Mutating a helical minibinder against antitoxin HicB

The starting design is an 88-residue minibinder that lays its first two helices across the strands and one helix of antitoxin HicB, from an unclassified Curtobacterium. All structures and binding effects described here are computed predictions, not experimental findings.

Target sequence, possibly one domain of the protein: MTTKHTVRAQRDGRSWLVWIDDELRTQARRQRDVELMARDWLANMHDRDADSFTLDVEFVLPDSVRAHLDRAVELRAEADRARRAATNETAAAARELHEAGLTLREIGPLLDVSYQRAQQLVAAAE

Starting binder: DEIKKILKKAKKIFKKLYKILIKLSKYHNLPEKKHDKLFDQVMDLMRMFNKIKKNGDDGSKEAKFEAYEDILEELEELLELLKEILKQ

Computed backbone of the complex, before any changes:
Amino acid sequence: MTTKHTVRAQRDGRSWLVWIDDELRTQARRQRDVELMARDWLANMHDRDADSFTLDVEFVLPDSVRAHLDRAVELRAEADRARRAATNETAAAARELHEAGLTLREIGPLLDVSYQRAQQLVAAAE
Amino acid sequence: DEIKKILKKAKKIFKKLYKILIKLSKYHNLPEKKHDKLFDQVMDLMRMFNKIKKNGDDGSKEAKFEAYEDILEELEELLELLKEILKQ
Repeated sequence: MTTKHTVRAQRDGRSWLVWIDDELRTQARRQRDVELMARDWLANMHDRDADSFTLDVEFVLPDSVRAHLDRAVELRAEADRARRAATNETAAAARELHEAGLTLREIGPLLDVSYQRAQQLVAAAE
Repeated sequence: DEIKKILKKAKKIFKKLYKILIKLSKYHNLPEKKHDKLFDQVMDLMRMFNKIKKNGDDGSKEAKFEAYEDILEELEELLELLKEILKQ
């Protein structure tokens, strides 16, 4: 009676192409209609009510869109590495000033950080 | 029986209509509004067909057979129309 079906949908032009069990079967005009269209197709091809099917629905992005998203992730990772490197350099500067005899109260203003931040930077470099 | 034969024939036509509609969604010679109207016509027939199947025993066997036959005639006409459009 009840069967499970896989549904994949991918936008192509002005419509969403709908694969049911890995074969292109139908289409939907709106993303929110994909499940309904899949259920209607299954009811049309089988002698069962549309509500009797369990659907696993996945929406697939075009390769070019996926590539843009992947590049954005890579750029964010580069930015994170650059930010960490900058923090490490600031910590090194704080340690050099401290080793030269400056107090944390003097280091803070020189590096444009709070007293507490200066303390953290000198401690982290250890 | 006769109802089973109509159901099998109708399912074959629906499969063809779904495939042609996908091709027509990308067809440069068919305006969006005309494609949407054809899409709605096929889906309306599909939903009517599904409703008759769901309501199984609500009418006489003769009324059910006639309803299926009417839908089948409309499906055949629509299939020929869509095939002709695709050739243009």

On the binder's first helix, Y18 rests against target W41 and M45, and I22 covers the target's strands. On the second, N50 hydrogen-bonds to target N44, while E32, D36 and D40 pair with target arginines. Residues belong to the binder unless assigned to the target. Each variant is compared with its parent, the best design so far.

As for F14->H/K15->F/E32->Q/K53->N, the binder is predicted to bind far worse. Neutral residues replace the charges that pair E32 with target R14 and K53 with target D47. The variant has no reliable placement on the target, so its new contacts are unknown.

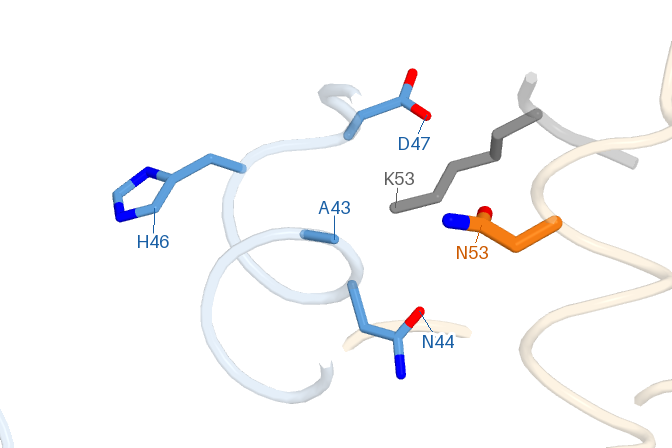
K53->N near target A43, N44, H46 and D47, with the old side chain gray, the new one orange and target residues blue. Dashes in these pictures mark polar contacts in a single prediction; some don't hold up in repeat predictions, and the text doesn't count them.

When it comes to K15->E/F39->W/R47->E/F49->I, predicted binding gets much worse, and no convincing complex forms. R47->E turns a salt-bridge partner of target D40 into a like charge. That could be costly, but so could the bulkier ring near target Q27 and R29.

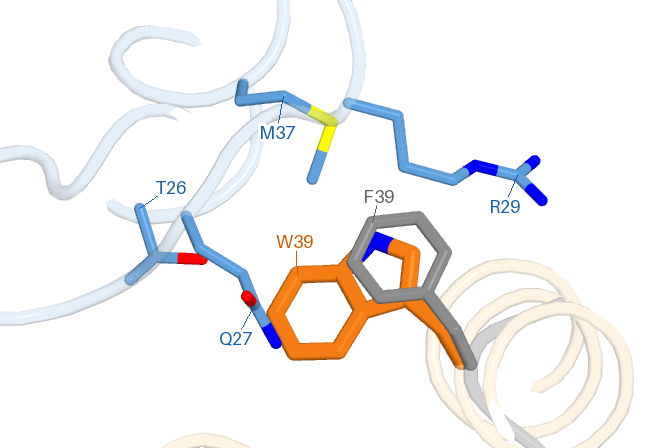
F39->W, laid onto the parent's pose, near target Q27, R29 and M37.

For the binder carrying L21->F/S25->D/E32->V/K53->G, predicted association is strongly disfavored, with no dependable binding mode. The charges at 32 and 53 are again removed, and aspartate may sit poorly near target D12.

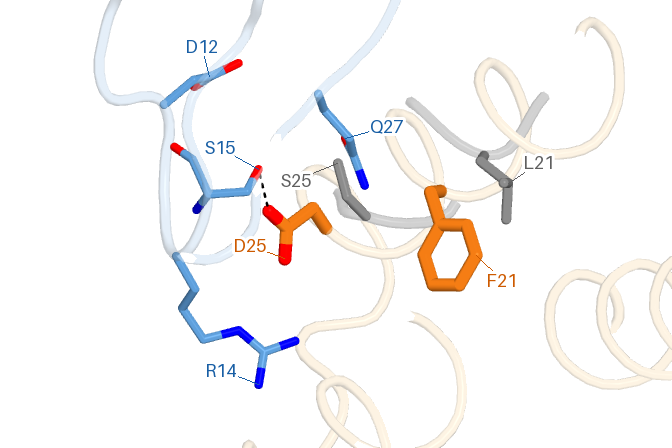
S25->D and L21->F near target D12, R14, S15 and Q27.

Next comes H28->R/H35->N; relative to the parent, predicted binding improves. H35 only grazes target Q27, whereas N35 hydrogen-bonds to target R29, although D40 loses its salt bridge to that arginine. Neither residue at loop position 28 makes a steady contact. The new hydrogen bond may explain the gain, but the mutations are not tested separately. Both carry forward into the new parent.

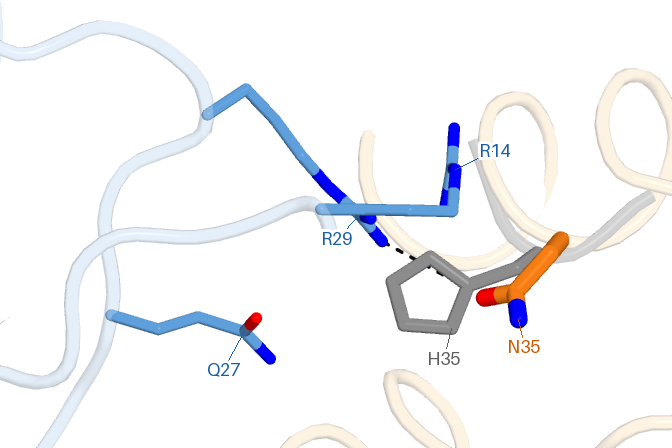
H35->N near target R14, Q27 and R29.

With F14->L/Y18->R/M46->L/K53->M applied, binding is expected to be greatly reduced, and the binder's position becomes uncertain. In the parent, all these residues touch target N44. Reshaping its surroundings while replacing the aromatic ring against target W41 probably disrupts the fit.

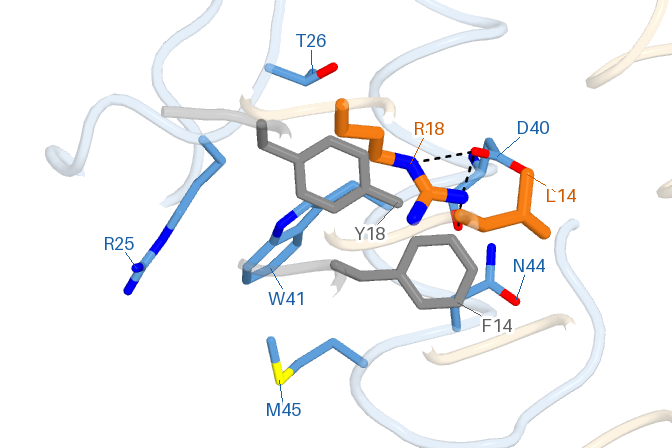
Y18->R and F14->L near target W41, N44 and M45.

Once I22->F/M46->V is introduced, the predicted interaction weakens. F22 keeps isoleucine's contacts with target L17, L24, T26 and Q27 and adds target R25. The shorter V46, however, gives up methionine's packing against target D40 and only brushes target N44, and K11 loses its salt bridge to target D47. These losses may outweigh the gains, which include hydrogen bonds from S25.

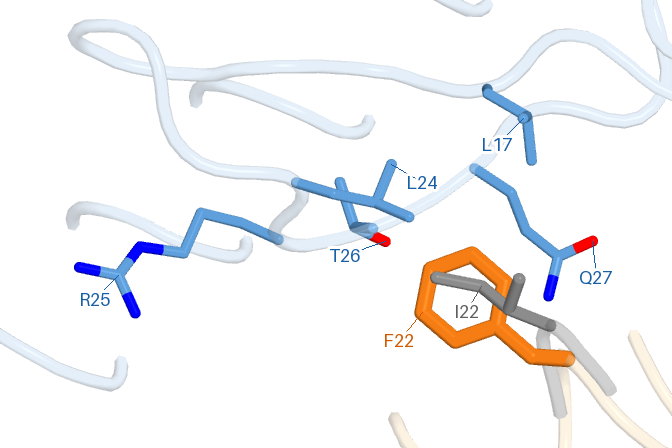
I22->F near target L17, L24, R25, T26 and Q27.

As for K11->N/K15->M/M46->Y/N50->T, the binder ends up far worse in predicted binding, without a settled placement. K11 normally reaches the backbone of target M45 and pairs with target D47, while N50 bonds to the backbone of target D40 and N44. Shorter replacements may be unable to span those gaps.

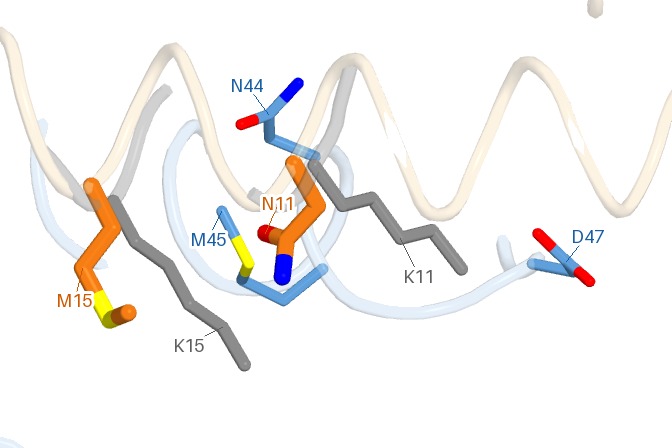
K11->N and K15->M, laid onto the parent's pose, near target N44, M45 and D47.

When it comes to I22->Y/K26->E, predicted binding gets worse. Of isoleucine's broad contact with the strands, Y22 retains only target L17. E26 loses lysine's salt bridge to target D12 and finds no lasting partner, as might be expected of an acid beside an acid.

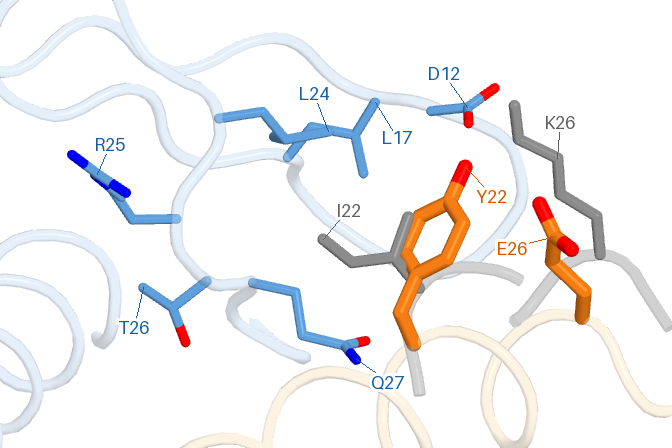
I22->Y and K26->E near target D12, L17, L24 and T26.

For the binder carrying I22->F/F39->A, predicted association is strongly disfavored, and no trustworthy complex emerges. F22 still allowed a defined complex when paired with V46, so suspicion falls on alanine, which is too small to replace F39 against target Q27 and R29.

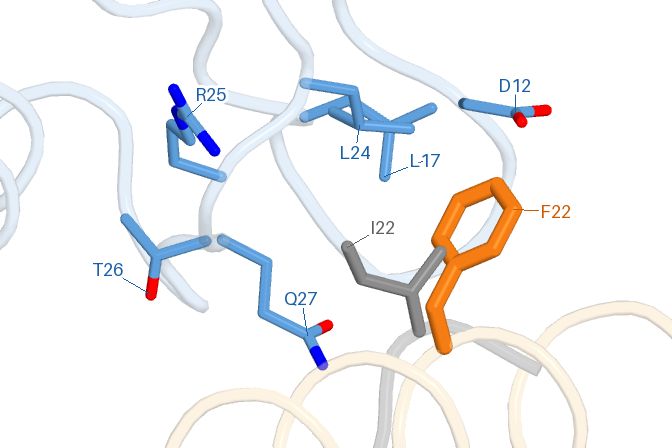
I22->F, laid onto the parent's pose, near target L17, L24, T26 and Q27.

Next comes K26->N/F39->Q; predicted binding stays about the same, and the parent is retained. N26 trades the salt bridge with target D12 for hydrogen bonds to its side chain and backbone. Q39 hydrogen-bonds to target Q27 and still lies against target R29. In this combination, amides apparently substitute for both a charge and a ring.

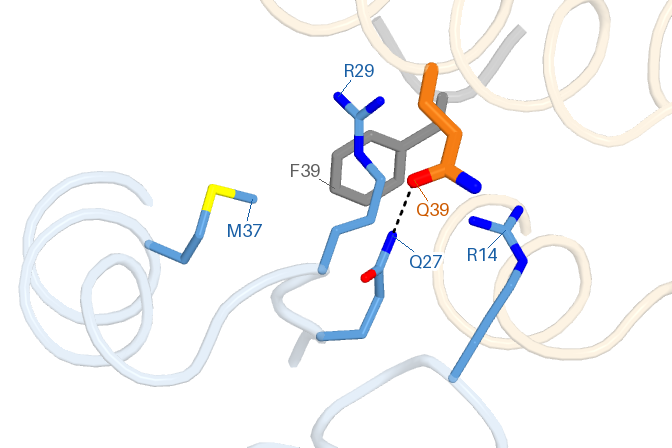
F39->Q near target R14, Q27, R29 and M37.

With K11->H/E32->D/F39->L/N50->D applied, binding is expected to be greatly reduced, and the binder is not reliably placed. Aspartate lacks the side-chain hydrogen-bond donor that N50 offers the backbone of target D40 and N44, and it brings negative charge near that acid. This is one plausible cause among several.

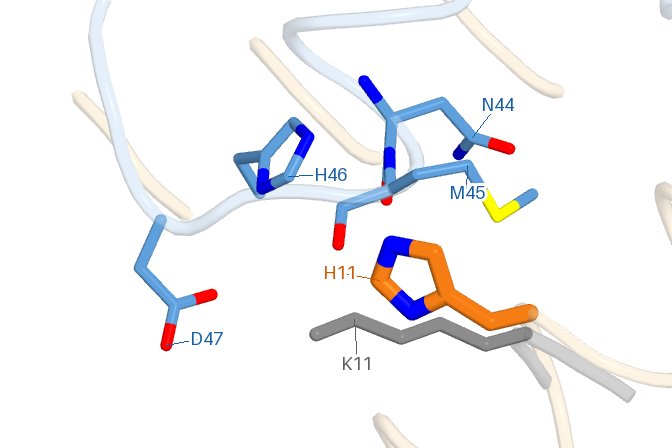
K11->H, laid onto the parent's pose, near target N44, M45, H46 and D47.

Once S25->K/K26->V/D36->E/E84->D is introduced, the predicted interaction weakens sharply. K25 forms hydrogen bonds with target D12 and S15, which serine does not. E36 preserves the salt bridges to target R14 and R29, and position 84 stays off the interface. But V26 exchanges the salt bridge to target D12 for contact with target L17, F14 and Y18 let go of target N44, and F39 leaves target R29. Local gains seem to cost the fit elsewhere.

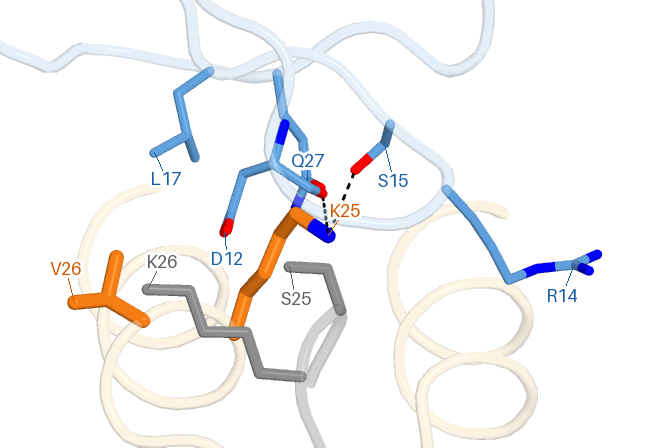
S25->K and K26->V near target D12, R14, S15 and L17.

As for Y18->D/D36->A, the binder is predicted to bind far worse. D18 bonds to target T26, abandoning tyrosine's contacts with target W41, N44 and M45. A36 touches target R29 but cannot pair with it or target R14. E32 and R47 also lose their salt bridges, suggesting that the whole binder shifts.

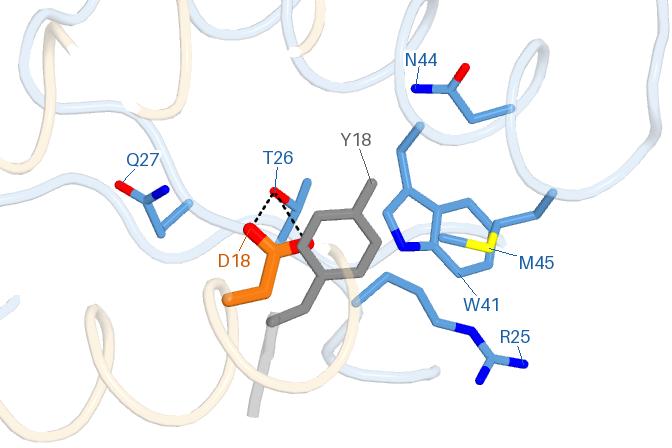
Y18->D near target T26, W41, N44 and M45.

When it comes to F14->Y/L21->F/E32->D/K53->R, predicted binding gets much worse, with no well-defined complex. These fairly conservative mutations preserve charge but alter reach, for example from E32 toward target R14 and from K53 toward the backbone of target A43, N44 and H46. The contacts do not identify a cause.

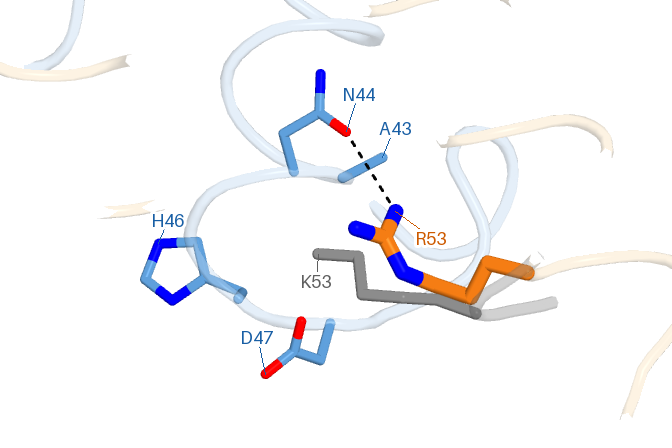
K53->R near target A43, N44, H46 and D47.

For the binder carrying S25->K/K26->L, predicted association is strongly disfavored, and its placement is unresolved. As in the variant with V26, a hydrophobic residue replaces the partner of target D12, and lysine at 25 apparently does not compensate.

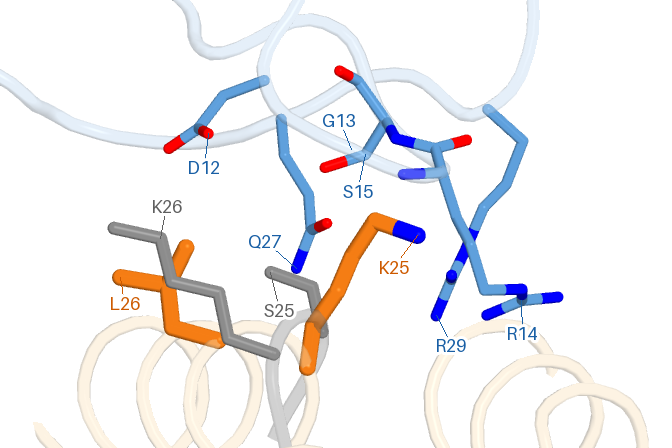
S25->K and K26->L, laid onto the parent's pose, near target D12, R14 and S15.

Next comes K11->L/Y18->K/F39->D/M43->L; predicted binding deteriorates greatly, leaving no credible arrangement. The variant removes the charge paired with target D47 and the rings against target W41 and Q27. Every charged replacement for Y18 has fared badly, though always alongside other mutations.

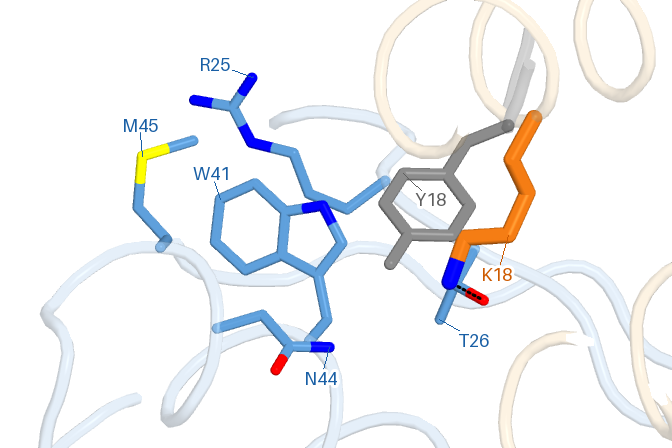
Y18->K near target W41, N44 and M45.

With S25->Y/Y27->K/M43->A/F49->S applied, binding is expected to be enhanced. Where serine only skims the surface, Y25 lies against target D12 and S15 and hydrogen-bonds to the backbone of target D12, R14 and S15. Position 27 still makes no steady contact, A43 relinquishes most of methionine's contact with target M37, and position 49 remains marginal. Y18 moves from target N44 and M45 toward target M37, F39 leaves target R29, and K15 gains target W41 while approaching the like-charged target R25. Y25 is the likeliest source of the gain, although it is not isolated. All four mutations are kept.

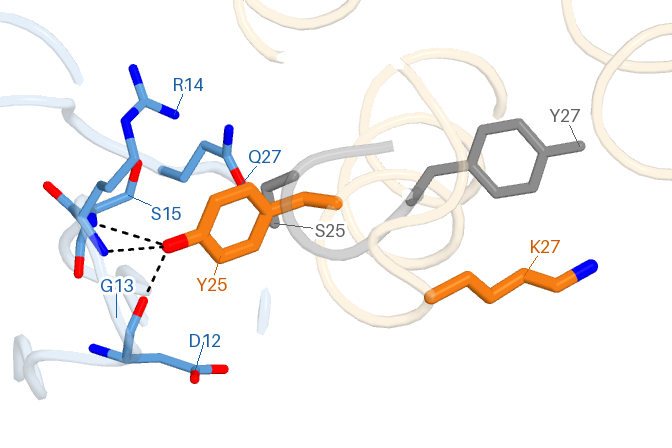
S25->Y and Y27->K near target D12, G13, R14 and S15.

The best design therefore combines H28->R/H35->N with S25->Y/Y27->K/M43->A/F49->S. It has a confidently modelled interface and is predicted to bind far better than the starting design.

Final binder: DEIKKILKKAKKIFKKLYKILIKLYKKRNLPEKKNDKLFDQVADLMRMSNKIKKNGDDGSKEAKFEAYEDILEELEELLELLKEILKQ

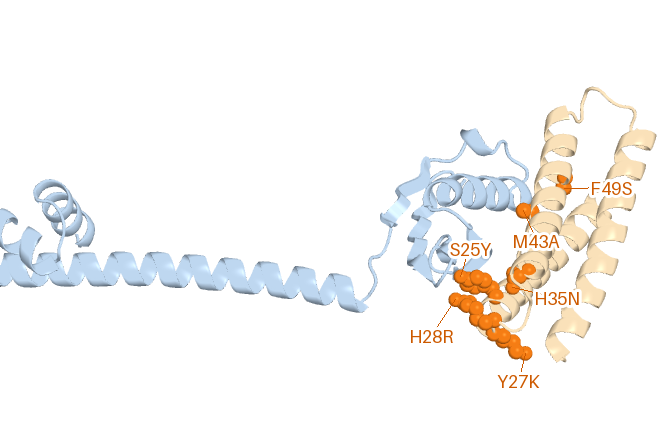
The final complex, with the target pale blue, the binder pale orange and side chains that differ from the start as orange spheres.

The predictions favor a nonpolar center flanked by polar anchors, although grouped mutations leave individual contributions uncertain. The center uses tyrosine at 18 against target M37 and W41, isoleucine at 22 against target L24 and T26, and phenylalanine, or possibly glutamine, at 39 against target Q27. F14, M46 and the hydrogen-bonding N50 surround target N44.

At one end, the favored arrangement puts tyrosine at 25 against the turn containing target D12, R28 paired with that acid, and acids at 32, 36 and 40 facing target R14 and R29. Elsewhere, K11, R47 and K54 meet target D47, D40 and D49 respectively, with K53 also against target D47. Small residues are tolerated at 43 and 49. The predictions discourage charge at 18, aromatic rings at 22, acidic or hydrophobic residues at 26, and changing several established anchors at once.